# Reading a helical binder's interface: a bacterial nucleotidyltransferase

## The target surface and the starting design

The surface covered here is mostly helical. Apolar target residues Ile72, Phe75, Ile94 and Ala98 form a greasy patch, and charged ones surround it: Asp68, Asp71, Arg70 and Arg90. Tyr83, Gly85 and Ile86 lie on a nearby loop. The target is a bacterial protein annotated as a nucleotidyltransferase, and the sequence shown may be only one domain of it.

Target: MRRDARAYLWDIQQAADAIMRFLDGFDPTTFAENELVYSAVERKFEIIGEALGQLAKVDPDLALRVPDMRDIIAFRNVLIHGYAGIEHRRVWDIAQSALPGLRTVVAELLGDLGR

Starting design, an 88-residue minibinder: SPSFRDSLRELFSGNPVARRIMALHDRHPDDREAFFRLALRYLRELKRSGEFDGGTRRAAAAAGYFLFPDDPEEQEAFIAEVRRELAR

Predicted complex (target, then binder):
């Protein structure tokens, strides 16, 4: 359970850090025009939502400490099921609003578990 | 800056079906039964007019994921009703 939770938190951290790297040097307009970059970012959000879903199964109290946990899982479901008309500029907004808090809390939780 | 949930709502608002379902929910925040009935009536009207397809189904289901993030039973109940309308 604790090792599984740490692995899921690690997966979330790696995916969130990758998104930060992929977004470097972009703005909302250039991001929305670059299919390679927004596809990579969307895939990383799918990984984050999947790992959060698994974390919630193995350690629900820990998962609830992750900010926006259920909304991130909802976002993953939208991406996976592929509803038409996803406005990629909005994916940029989601990344800007979600990543700072997510990365801070996940790093904190990993530190706690590694002790 | 806008919250994650606000940004997610903006994402869904680009689709007219999802936007209409969210608006119906907003008008009936404490009355799940009214919301379900009105949302399903809207989807039946789209189907009758020939406007209900796979994209419409996905948009309606996406609204369900957004509207009920903290209530998996309610979320599944809504999505199951959307699936049932597609099968008719």
């Amino acid at each position: 359970m604790r090792r599984d939770a740490r692995a899921y938190l690690w997966d979330i951290q790696q995916a969130a850090d990758a998104i930060m790297r992929f977004l470097d040097g972009f703005d909302p307009t250039t991001f929305a025009e670059n299919e390679l970059v927004y596809s990579a970012v969307e895939r990383k959000f799918e990984i984050i939502g999947e790992a959060l879903g698994q974390l919630a199964k193995v350690d629900p109290d820990l998962a609830l400490r992750v900010p926006d946990m259920r909304d991130i899982i909802a976002f993953r479901n939208v991406l996976i099921h592929g509803y038409a008309g996803i406005e990629h500029r909005r994916v940029w907004d989601i990344a800007q609003s979600a990543l700072p808090g997510l990365r801070t809390v996940v790093a904190e939780l990993l530190g706690d578990l590694g002790r | 800056s806008p919250s994650f949930r606000d940004s997610l709502r903006e994402l869904f608002s680009g689709n007219p079906v999802a936007r209409r379902i969210m608006a119906l929910h907003d008008r009936h925040p404490d009355d799940r039964e009214a919301f379900f009935r009105l949302a399903l009536r809207y989807l039946r009207e789209l189907k009758r007019s020939g406007e209900f397809d796979g994209g419409t189904r996905r948009a309606a289901a996406a609204a369900g994921y957004f509207l009920f993030p903290d209530d998996p039973e309610e979320q599944e109940a809504f999505i199951a009703e959307v699936r049932r309308e597609l099968a008719r």

In the starting model, binder helix 1 lies over the greasy patch, while helix 4 and the loop after it reach target residues Arg70, Asn77 and His81. Structures and outcomes alike are computed, not measured: each effect comes from comparing how a prediction model rates the interfaces. The parent sequence is the best design so far, and each trial is judged against it.

## Helix 1 over the greasy patch

Trial 1. Do Phe4→His, Glu10→Gln and Leu11→Ala together leave binding intact? All three sit on binder helix 1. Phe4 packs against target Asp68, Asp71, Ile72, Phe75, Ile94 and Ala98; Glu10 forms a salt bridge with target Arg90; Leu11 packs against target Phe75, Ile86 and Arg90.

Result: No, binding is predicted to be greatly impaired, and the parent sequence stays. The model finds no reliable placement for the variant, so its new contacts cannot be read. A likely reason is the combined loss of apolar bulk and of a negative charge facing Arg90, though the shares cannot be separated.

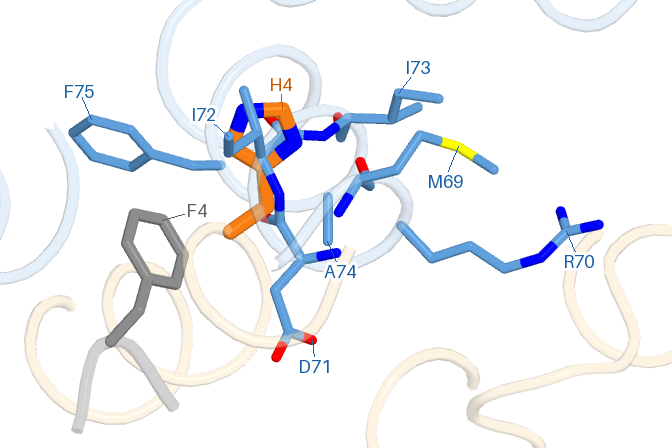
Close-up of Phe4→His, the variant laid onto the earlier design's pose, with the old side chain gray, the new one orange and target residues including Arg70, Asp71, Ile72 and Phe75 blue. Throughout, dashed lines are the polar contacts of just the one model drawn; the description keeps to bonds found in a majority of the models.

Trial 2. Does pairing Phe4→Arg with Glu10→Arg compromise binding relative to the parent sequence? The old residues are those of trial 1: Phe4 on the greasy patch and Glu10 paired with target Arg90.

Result: Yes, the predicted loss is large, and neither mutation is kept. Again the variant has no trustworthy pose. Arginine at position 10 would bring positive charge towards the positive Arg90, and arginine at position 4 would put charge among apolar residues. Either could contribute.

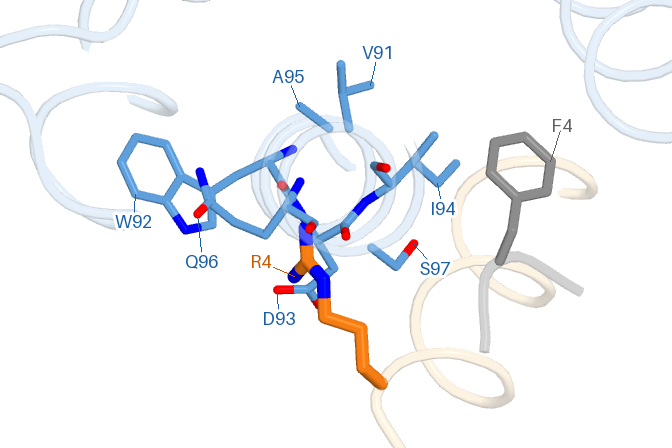
Close-up of Phe4→Arg, the variant laid onto the earlier design's pose, with target residues including Asp93, Ile94 and Ser97.

Trial 3. Does Leu8→Asn with Arg58→Ile improve binding to the target? Leu8, on helix 1, packs against target Asp71 and Phe75. Arg58, on helix 4, only grazes target His81 and Gly82.

Result: No, the prediction is much worse, and the parent sequence is unchanged. No dependable pose emerges. Placing a polar side chain where leucine met Phe75 is a plausible cause, but the change at position 58 came with it.

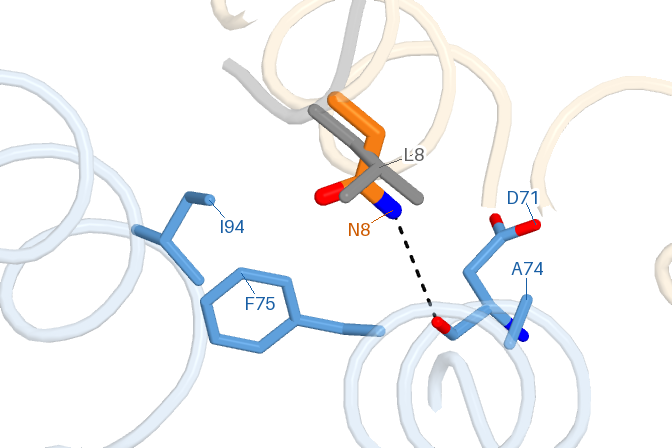
Close-up of Leu8→Asn, with target residues Asp71, Ala74, Phe75 and Ile94.

## The loops beside the helices

Trial 4. How would you characterise the impact of Pro2→Met and Asn15→Met on the bound state? Pro2, in the loop before helix 1, lightly touches target Ser97. Asn15, in the loop after helix 1, packs against target Tyr83.

Result: The bound state is predicted to be stabilised, and both mutations join the parent sequence. Met15 now packs against target Gly85 and Ile86, while Met2 still only brushes Ser97. Binder Phe12 loses its contact with Tyr83. An apolar side chain suits Ile86 better than asparagine does, which may explain the gain.

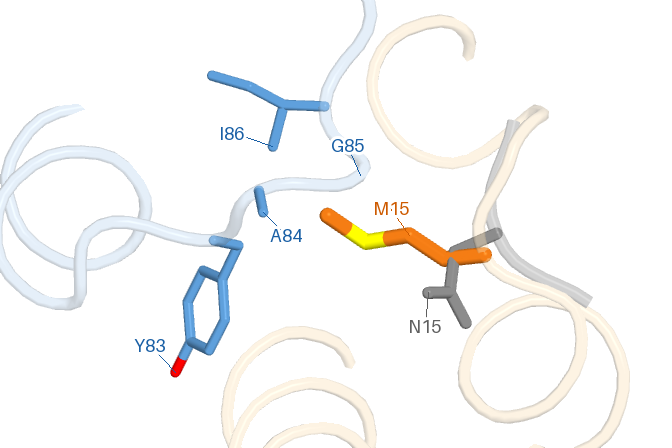
Close-up of Asn15→Met, with target residues Tyr83, Ala84, Gly85 and Ile86.

Trial 5. Do Phe68→Gly and Pro72→Ala leave binding intact? Phe68 lies in the loop between helices 4 and 5, and Pro72 on helix 5. Neither has a lasting contact with the target.

Result: No, binding is predicted to be impaired, and both are dropped. The pose moves. Gly68 lightly touches target Arg70, and binder Glu10 regains its salt bridge with Arg90, but Met15 loses Ile86, Tyr65 loses His81 and binder Asp70 loses target Arg70. Glycine's flexibility may unsettle the loop, though this pair does not prove it.

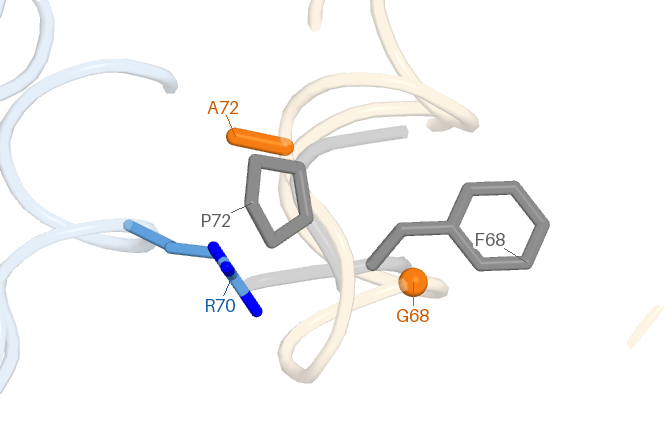
Close-up of Phe68→Gly and Pro72→Ala, the old binder laid onto the new pose, with target residue Arg70.

## Helix 1 again, with its partners in helices 4 and 5

Trial 6. Does combining Phe4→Tyr, Leu11→Gly and Pro69→Lys compromise binding relative to the parent sequence? Phe4 still covers the greasy patch. Leu11 packs against target Phe75, Arg90 and Ile94, and its backbone hydrogen-bonds with that of Glu87. Pro69 packs against target Arg70.

Result: Yes, severely, according to the prediction; the parent sequence stands. The variant's pose is unreliable. Glycine removes the whole Leu11 side chain, and lysine brings positive charge near Arg70. Tyrosine's part remains unknown.

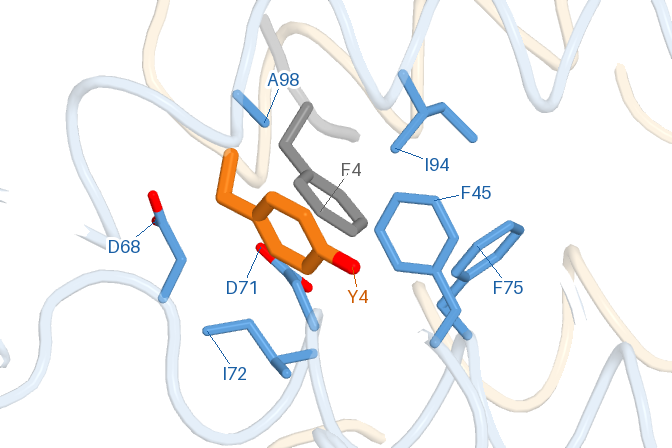
Close-up of Phe4→Tyr, with target residues including Asp68, Asp71, Ile72, Phe75 and Ile94.

Trial 7. Does Phe4→Leu with Pro72→Ala improve binding to the target? Phe4 has the same six target contacts as before, and Pro72 has no lasting one.

Result: No, it is predicted to be roughly neutral, so the parent sequence is retained. Leu4 keeps Asp68, Asp71, Ile94 and Ala98, gains Ser97, and gives up Ile72 and Phe75. Binder Leu8 adds contacts with Asp71 and Ile94. Leucine is still apolar, which probably lets it serve in phenylalanine's place.

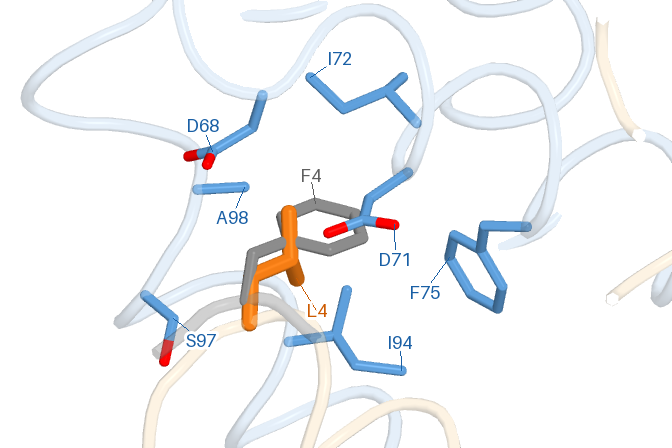
Close-up of Phe4→Leu, with target residues including Asp71, Ile72, Phe75, Ile94 and Ser97.

Trial 8. How would you characterise the impact of Gly54→Glu and Phe68→Gly on the bound state? Gly54 is on helix 4 and Phe68 in the loop after it; neither has a steady target contact.

Result: The bound state is predicted to be destabilised, and neither mutation is kept. The pose shifts. Gly68's backbone hydrogen-bonds to target Arg70, and Glu10 pairs with Arg90, yet Leu11 loses Ile94 and Met15 loses Ile86. Lost apolar contact may outweigh the polar gains.

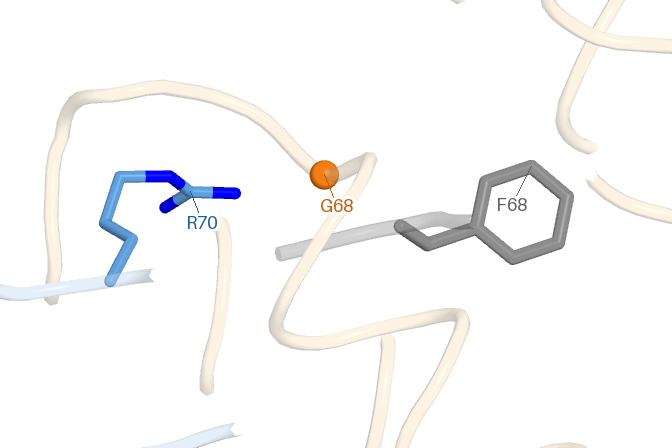
Close-up of Phe68→Gly, with target residue Arg70.

Trial 9. Do Phe4→Ser and Tyr65→Leu leave binding intact? Phe4 packs on the greasy patch, and Tyr65, on helix 4, packs against target Asn77 and His81.

Result: No, a large loss is predicted, and the parent sequence remains. No pose can be trusted. Serine is small and polar, a poor replacement for phenylalanine among apolar neighbours. Whether losing the tyrosine also hurts cannot be told.

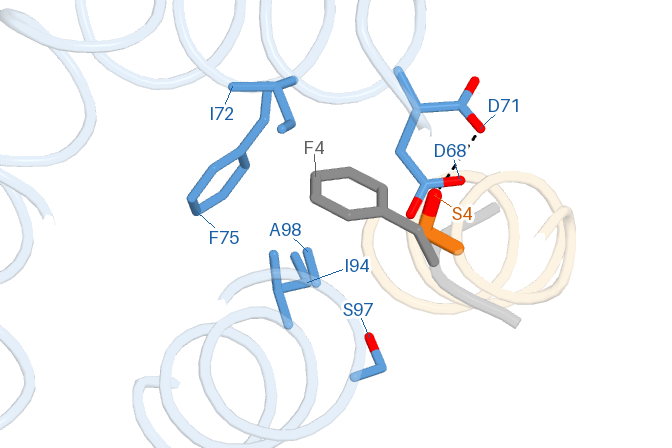
Close-up of Phe4→Ser, with target residues including Asp71, Ile72, Phe75, Ile94 and Ala98.

Trial 10. Does Phe4→Met with Leu11→Ile compromise binding relative to the parent sequence? Phe4 and Leu11 make the contacts already described, including Leu11's backbone pairing with target Glu87.

Result: No, it is predicted to match it, and the parent sequence is not replaced. Met4 keeps every Phe4 contact except Ala98. Ile11 keeps Phe75 and Arg90 but loses Ile94 and the backbone bond. Tyr65 now hydrogen-bonds to target Asp71 and packs on Ala74, leaving Asn77 and His81. Both new side chains remain apolar, which fits the small net effect.

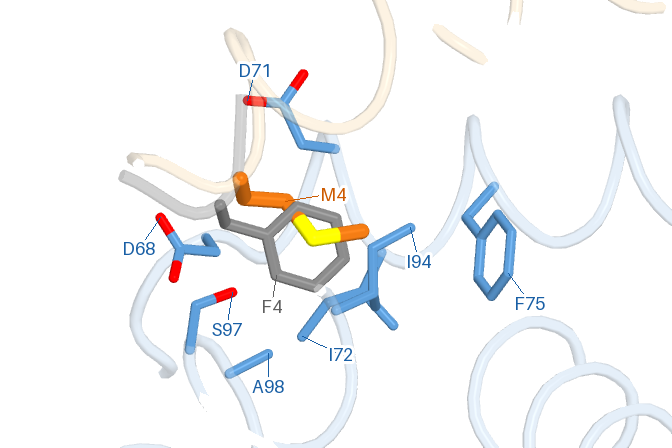
Close-up of Phe4→Met, with target residues including Asp68, Asp71, Ile72, Phe75 and Ile94.

Trial 11. Does the set Leu11→Trp, Ala59→Val and Asp71→Pro improve binding to the target? Leu11 packs against target Phe75, Arg90 and Ile94. Ala59, on helix 4, and binder Asp71, in the loop before helix 5, have no steady target contact.

Result: No, it is predicted to make binding much worse, and all three are discarded. The model gives no reliable pose. Tryptophan may simply be too large for leucine's place, but the other two changes are not ruled out.

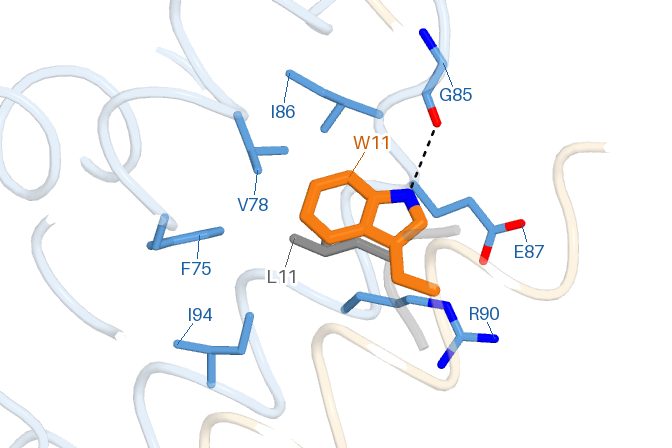
Close-up of Leu11→Trp, with target residues including Phe75, Ile86, Glu87, Arg90 and Ile94.

Trial 12. How would you characterise the impact of Leu8→Thr and Leu11→Lys on the bound state? Leu8 packs against target Phe75, and Leu11 against Phe75, Arg90 and Ile94.

Result: The bound state is predicted to be strongly destabilised, and the parent sequence holds. No settled pose is available. Lysine carries positive charge towards Arg90, and both mutations replace apolar side chains with more polar ones.

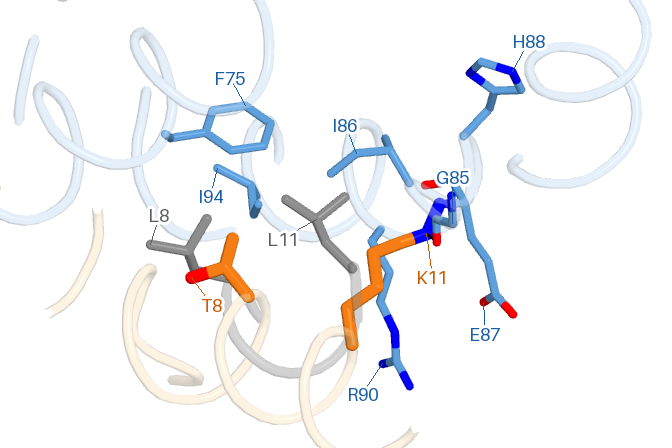
Close-up of Leu11→Lys and Leu8→Thr, with target residues including Phe75, Ile86, Glu87, Arg90 and Ile94.

## Helix 1 alongside helix 4

Trial 13. Do Phe4→Met and Arg58→Val leave binding intact? Phe4 covers the greasy patch, and Arg58 packs against target Tyr83.

Result: Yes, and the prediction improves; both mutations enter the parent sequence. The pose shifts. Met4 keeps all of Phe4's contacts but Phe75, and Val58 lightly touches His81. Met2's backbone and Ser7 each hydrogen-bond to target Ser97, while Tyr65 loses Asn77 and His81. Methionine's apolar character suits the patch, but the contacts do not show which mutation brings the gain.

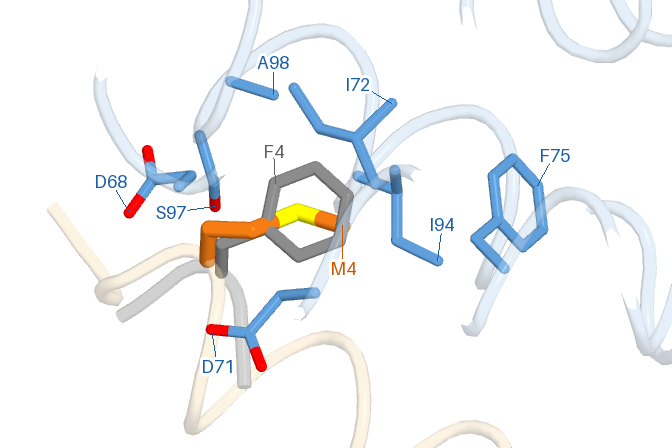
Close-up of Phe4→Met, with target residues including Asp71, Ile72, Phe75, Ile94 and Ser97.

Trial 14. Does Ser3→Gln with Ala61→Ile compromise binding relative to the parent sequence? Ser3, in the first loop, grazes target Ser97. Ala61, on helix 4, packs against target Asn77.

Result: Yes, by a large predicted margin, and the parent sequence is kept. Gln3 still only grazes Ser97, but Ile61 has no steady target contact. The pose shifts, costing Met2's hydrogen bond to Ser97 and Arg57's contact with His81. Isoleucine's extra bulk may not fit where alanine did.

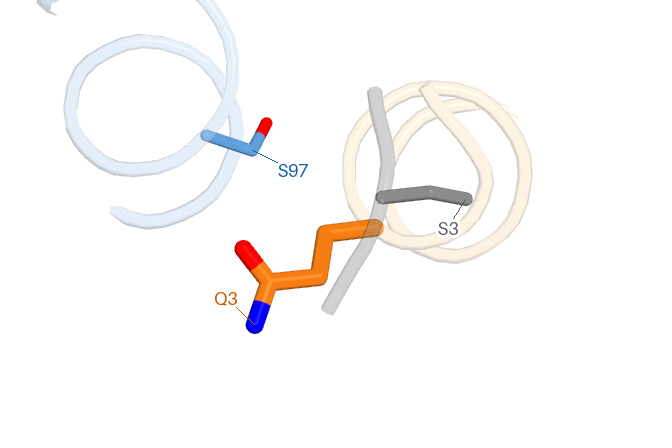
Close-up of Ser3→Gln, with target residue Ser97.

Trial 15. Does Leu8→Ile with Met15→Asn improve binding to the target? Leu8 packs against target Asp71 and Phe75; Met15 packs against Val78 and Ile86.

Result: No, it is predicted to make binding worse, and neither is adopted. Ile8 keeps Asp71 but loses Phe75, and Asn15 merely grazes Gly85. Met4 also loses Ile94. Less apolar contact is the likely cause, with the two mutations' shares unresolved.

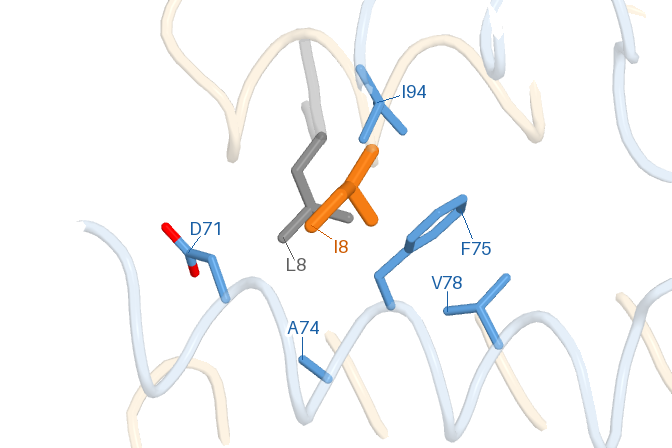
Close-up of Leu8→Ile, with target residues including Asp71, Phe75, Val78 and Ile94.

## Helix 5 and the two ends of helix 1

Trial 16. How would you characterise the impact of Val17→Tyr and Pro72→Leu on the bound state? Val17, on helix 2, has no steady target contact. Pro72, on helix 5, now packs against target Ile73.

Result: The bound state is predicted to be essentially unaltered, and the parent sequence stays. Leu72 keeps Ile73 and adds Gly53, while Tyr17 still makes no steady contact. Elsewhere, Tyr65 loses Asp71 and Pro69 loses a backbone hydrogen bond to Arg70, which may offset the gain.

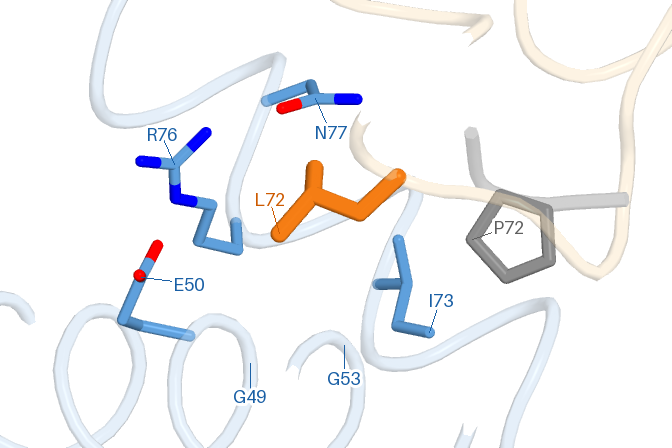
Close-up of Pro72→Leu, with target residues including Gly53, Ile73, Arg76 and Asn77.

Trial 17. Do Leu8→Ser, Phe12→Gln and Glu51→Met leave binding intact? Leu8 packs against target Asp71 and Phe75, and Phe12, near the end of helix 1, against Val78. Glu51, in a loop, has no steady target contact.

Result: No, binding is predicted to be badly impaired, and all three are rejected. The pose is not dependable. Two apolar side chains facing apolar target residues become polar at once, a probable cause.

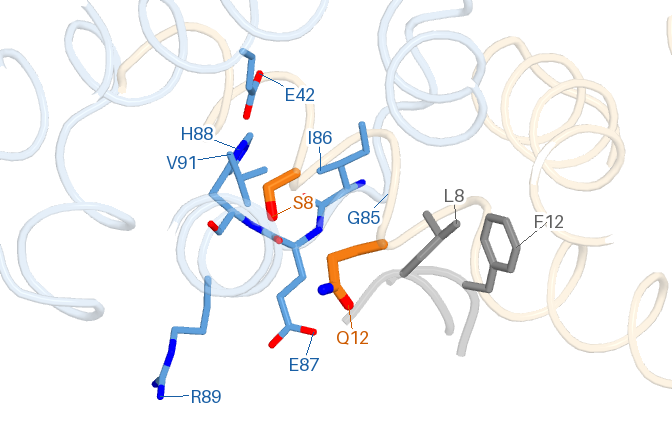
Close-up of Leu8→Ser and Phe12→Gln, the variant laid onto the earlier design's pose, with target residues including Glu42, Ile86, Glu87 and Val91.

Trial 18. Does the set Ser7→Ala, Pro72→Ala and Glu73→Pro compromise binding relative to the parent sequence? Ser7, on helix 1, packs against target Asp93 and Ile94 and hydrogen-bonds to Ser97. On helix 5, Pro72 packs against Ile73 and Glu73 against Lys57.

Result: No, it is a predicted improvement, and all three mutations are carried forward. Ala7 keeps Asp93 and Ile94 without the hydrogen bond, Ala72 keeps Ile73, and Pro73 touches both Ala56 and Lys57. The added apolar contact at position 73 may help, but no single mutation can be credited.

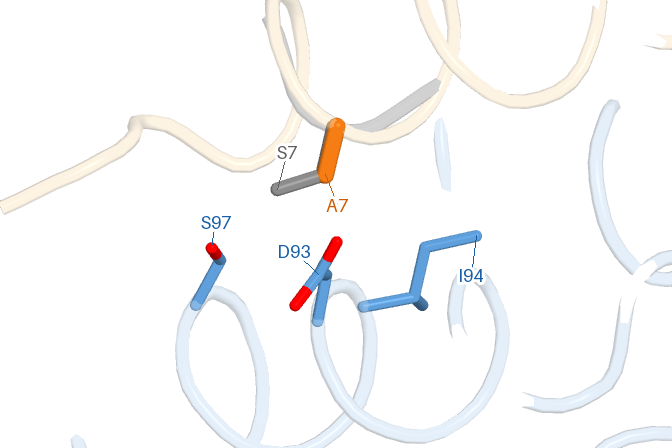
Close-up of Ser7→Ala, with target residues Asp93, Ile94 and Ser97.

Trial 19. Does Leu8→Phe with Phe12→Asp improve binding to the target? Leu8 packs against target Asp71 and Phe75, and Phe12 lightly touches Val78.

Result: No, the prediction is far worse, and the parent sequence is unchanged. No reliable pose is found. Phenylalanine may be too bulky at position 8, and aspartate places charge near apolar Val78; the pair leaves the blame shared.

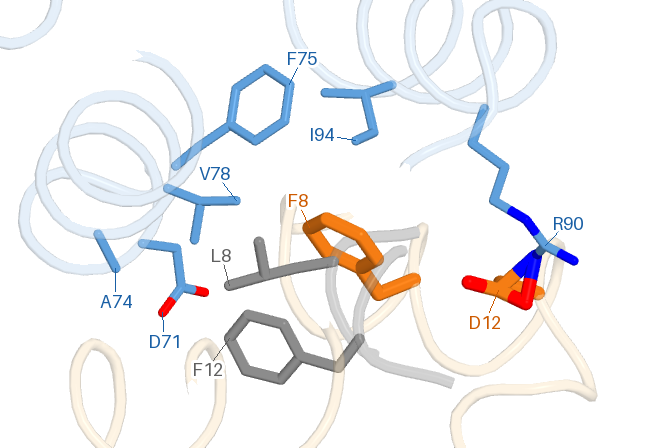
Close-up of Leu8→Phe and Phe12→Asp, with target residues including Asp71, Phe75, Val78 and Ile94.

## What this target wants from a binder

The best design overall is the parent sequence from trial 18. It carries Pro2→Met, Phe4→Met, Ser7→Ala, Asn15→Met, Arg58→Val, Pro72→Ala and Glu73→Pro, and is predicted to bind far better than the starting design.

Final design: SMSMRDALRELFSGMPVARRIMALHDRHPDDREAFFRLALRYLRELKRSGEFDGGTRVAAAAAGYFLFPDDAPEQEAFIAEVRRELAR

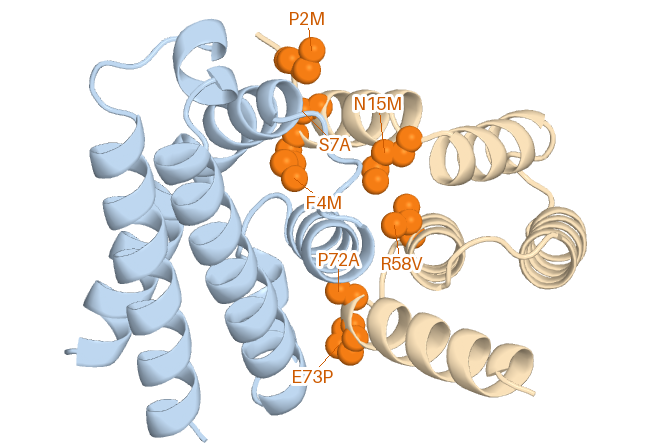
The whole final complex, target pale blue and binder pale orange, with the side chains that differ from the start as orange spheres.

The predictions favor an apolar helix 1 above all. Binder position 4 accepts phenylalanine, leucine or methionine against target Ile72, Ile94 and Ala98, whereas every set containing histidine, arginine, serine or tyrosine there fares far worse. Position 8 favors leucine: all five replacements come with losses, the smallest with isoleucine. Position 11 favors leucine, with isoleucine tolerated in one neutral pair. All these changes were tried in company, so the lessons are strong hints rather than isolated effects.

Around that core, methionine at position 15 looks better than asparagine, and phenylalanine at position 68 is best left alone, since both sets with glycine do worse. On helix 4, small Ala61 and apolar Val58 belong to the best design, as do Ala72 and Pro73 on helix 5, beside target Ile73, Ala56 and Lys57. Position 72 looks forgiving.

The main things to avoid are polar or charged side chains facing the greasy patch, and positive charge near target Arg90. Glu10 can pair with that arginine, but the salt bridge comes and goes between models and is absent from the best one, so it looks helpful rather than essential.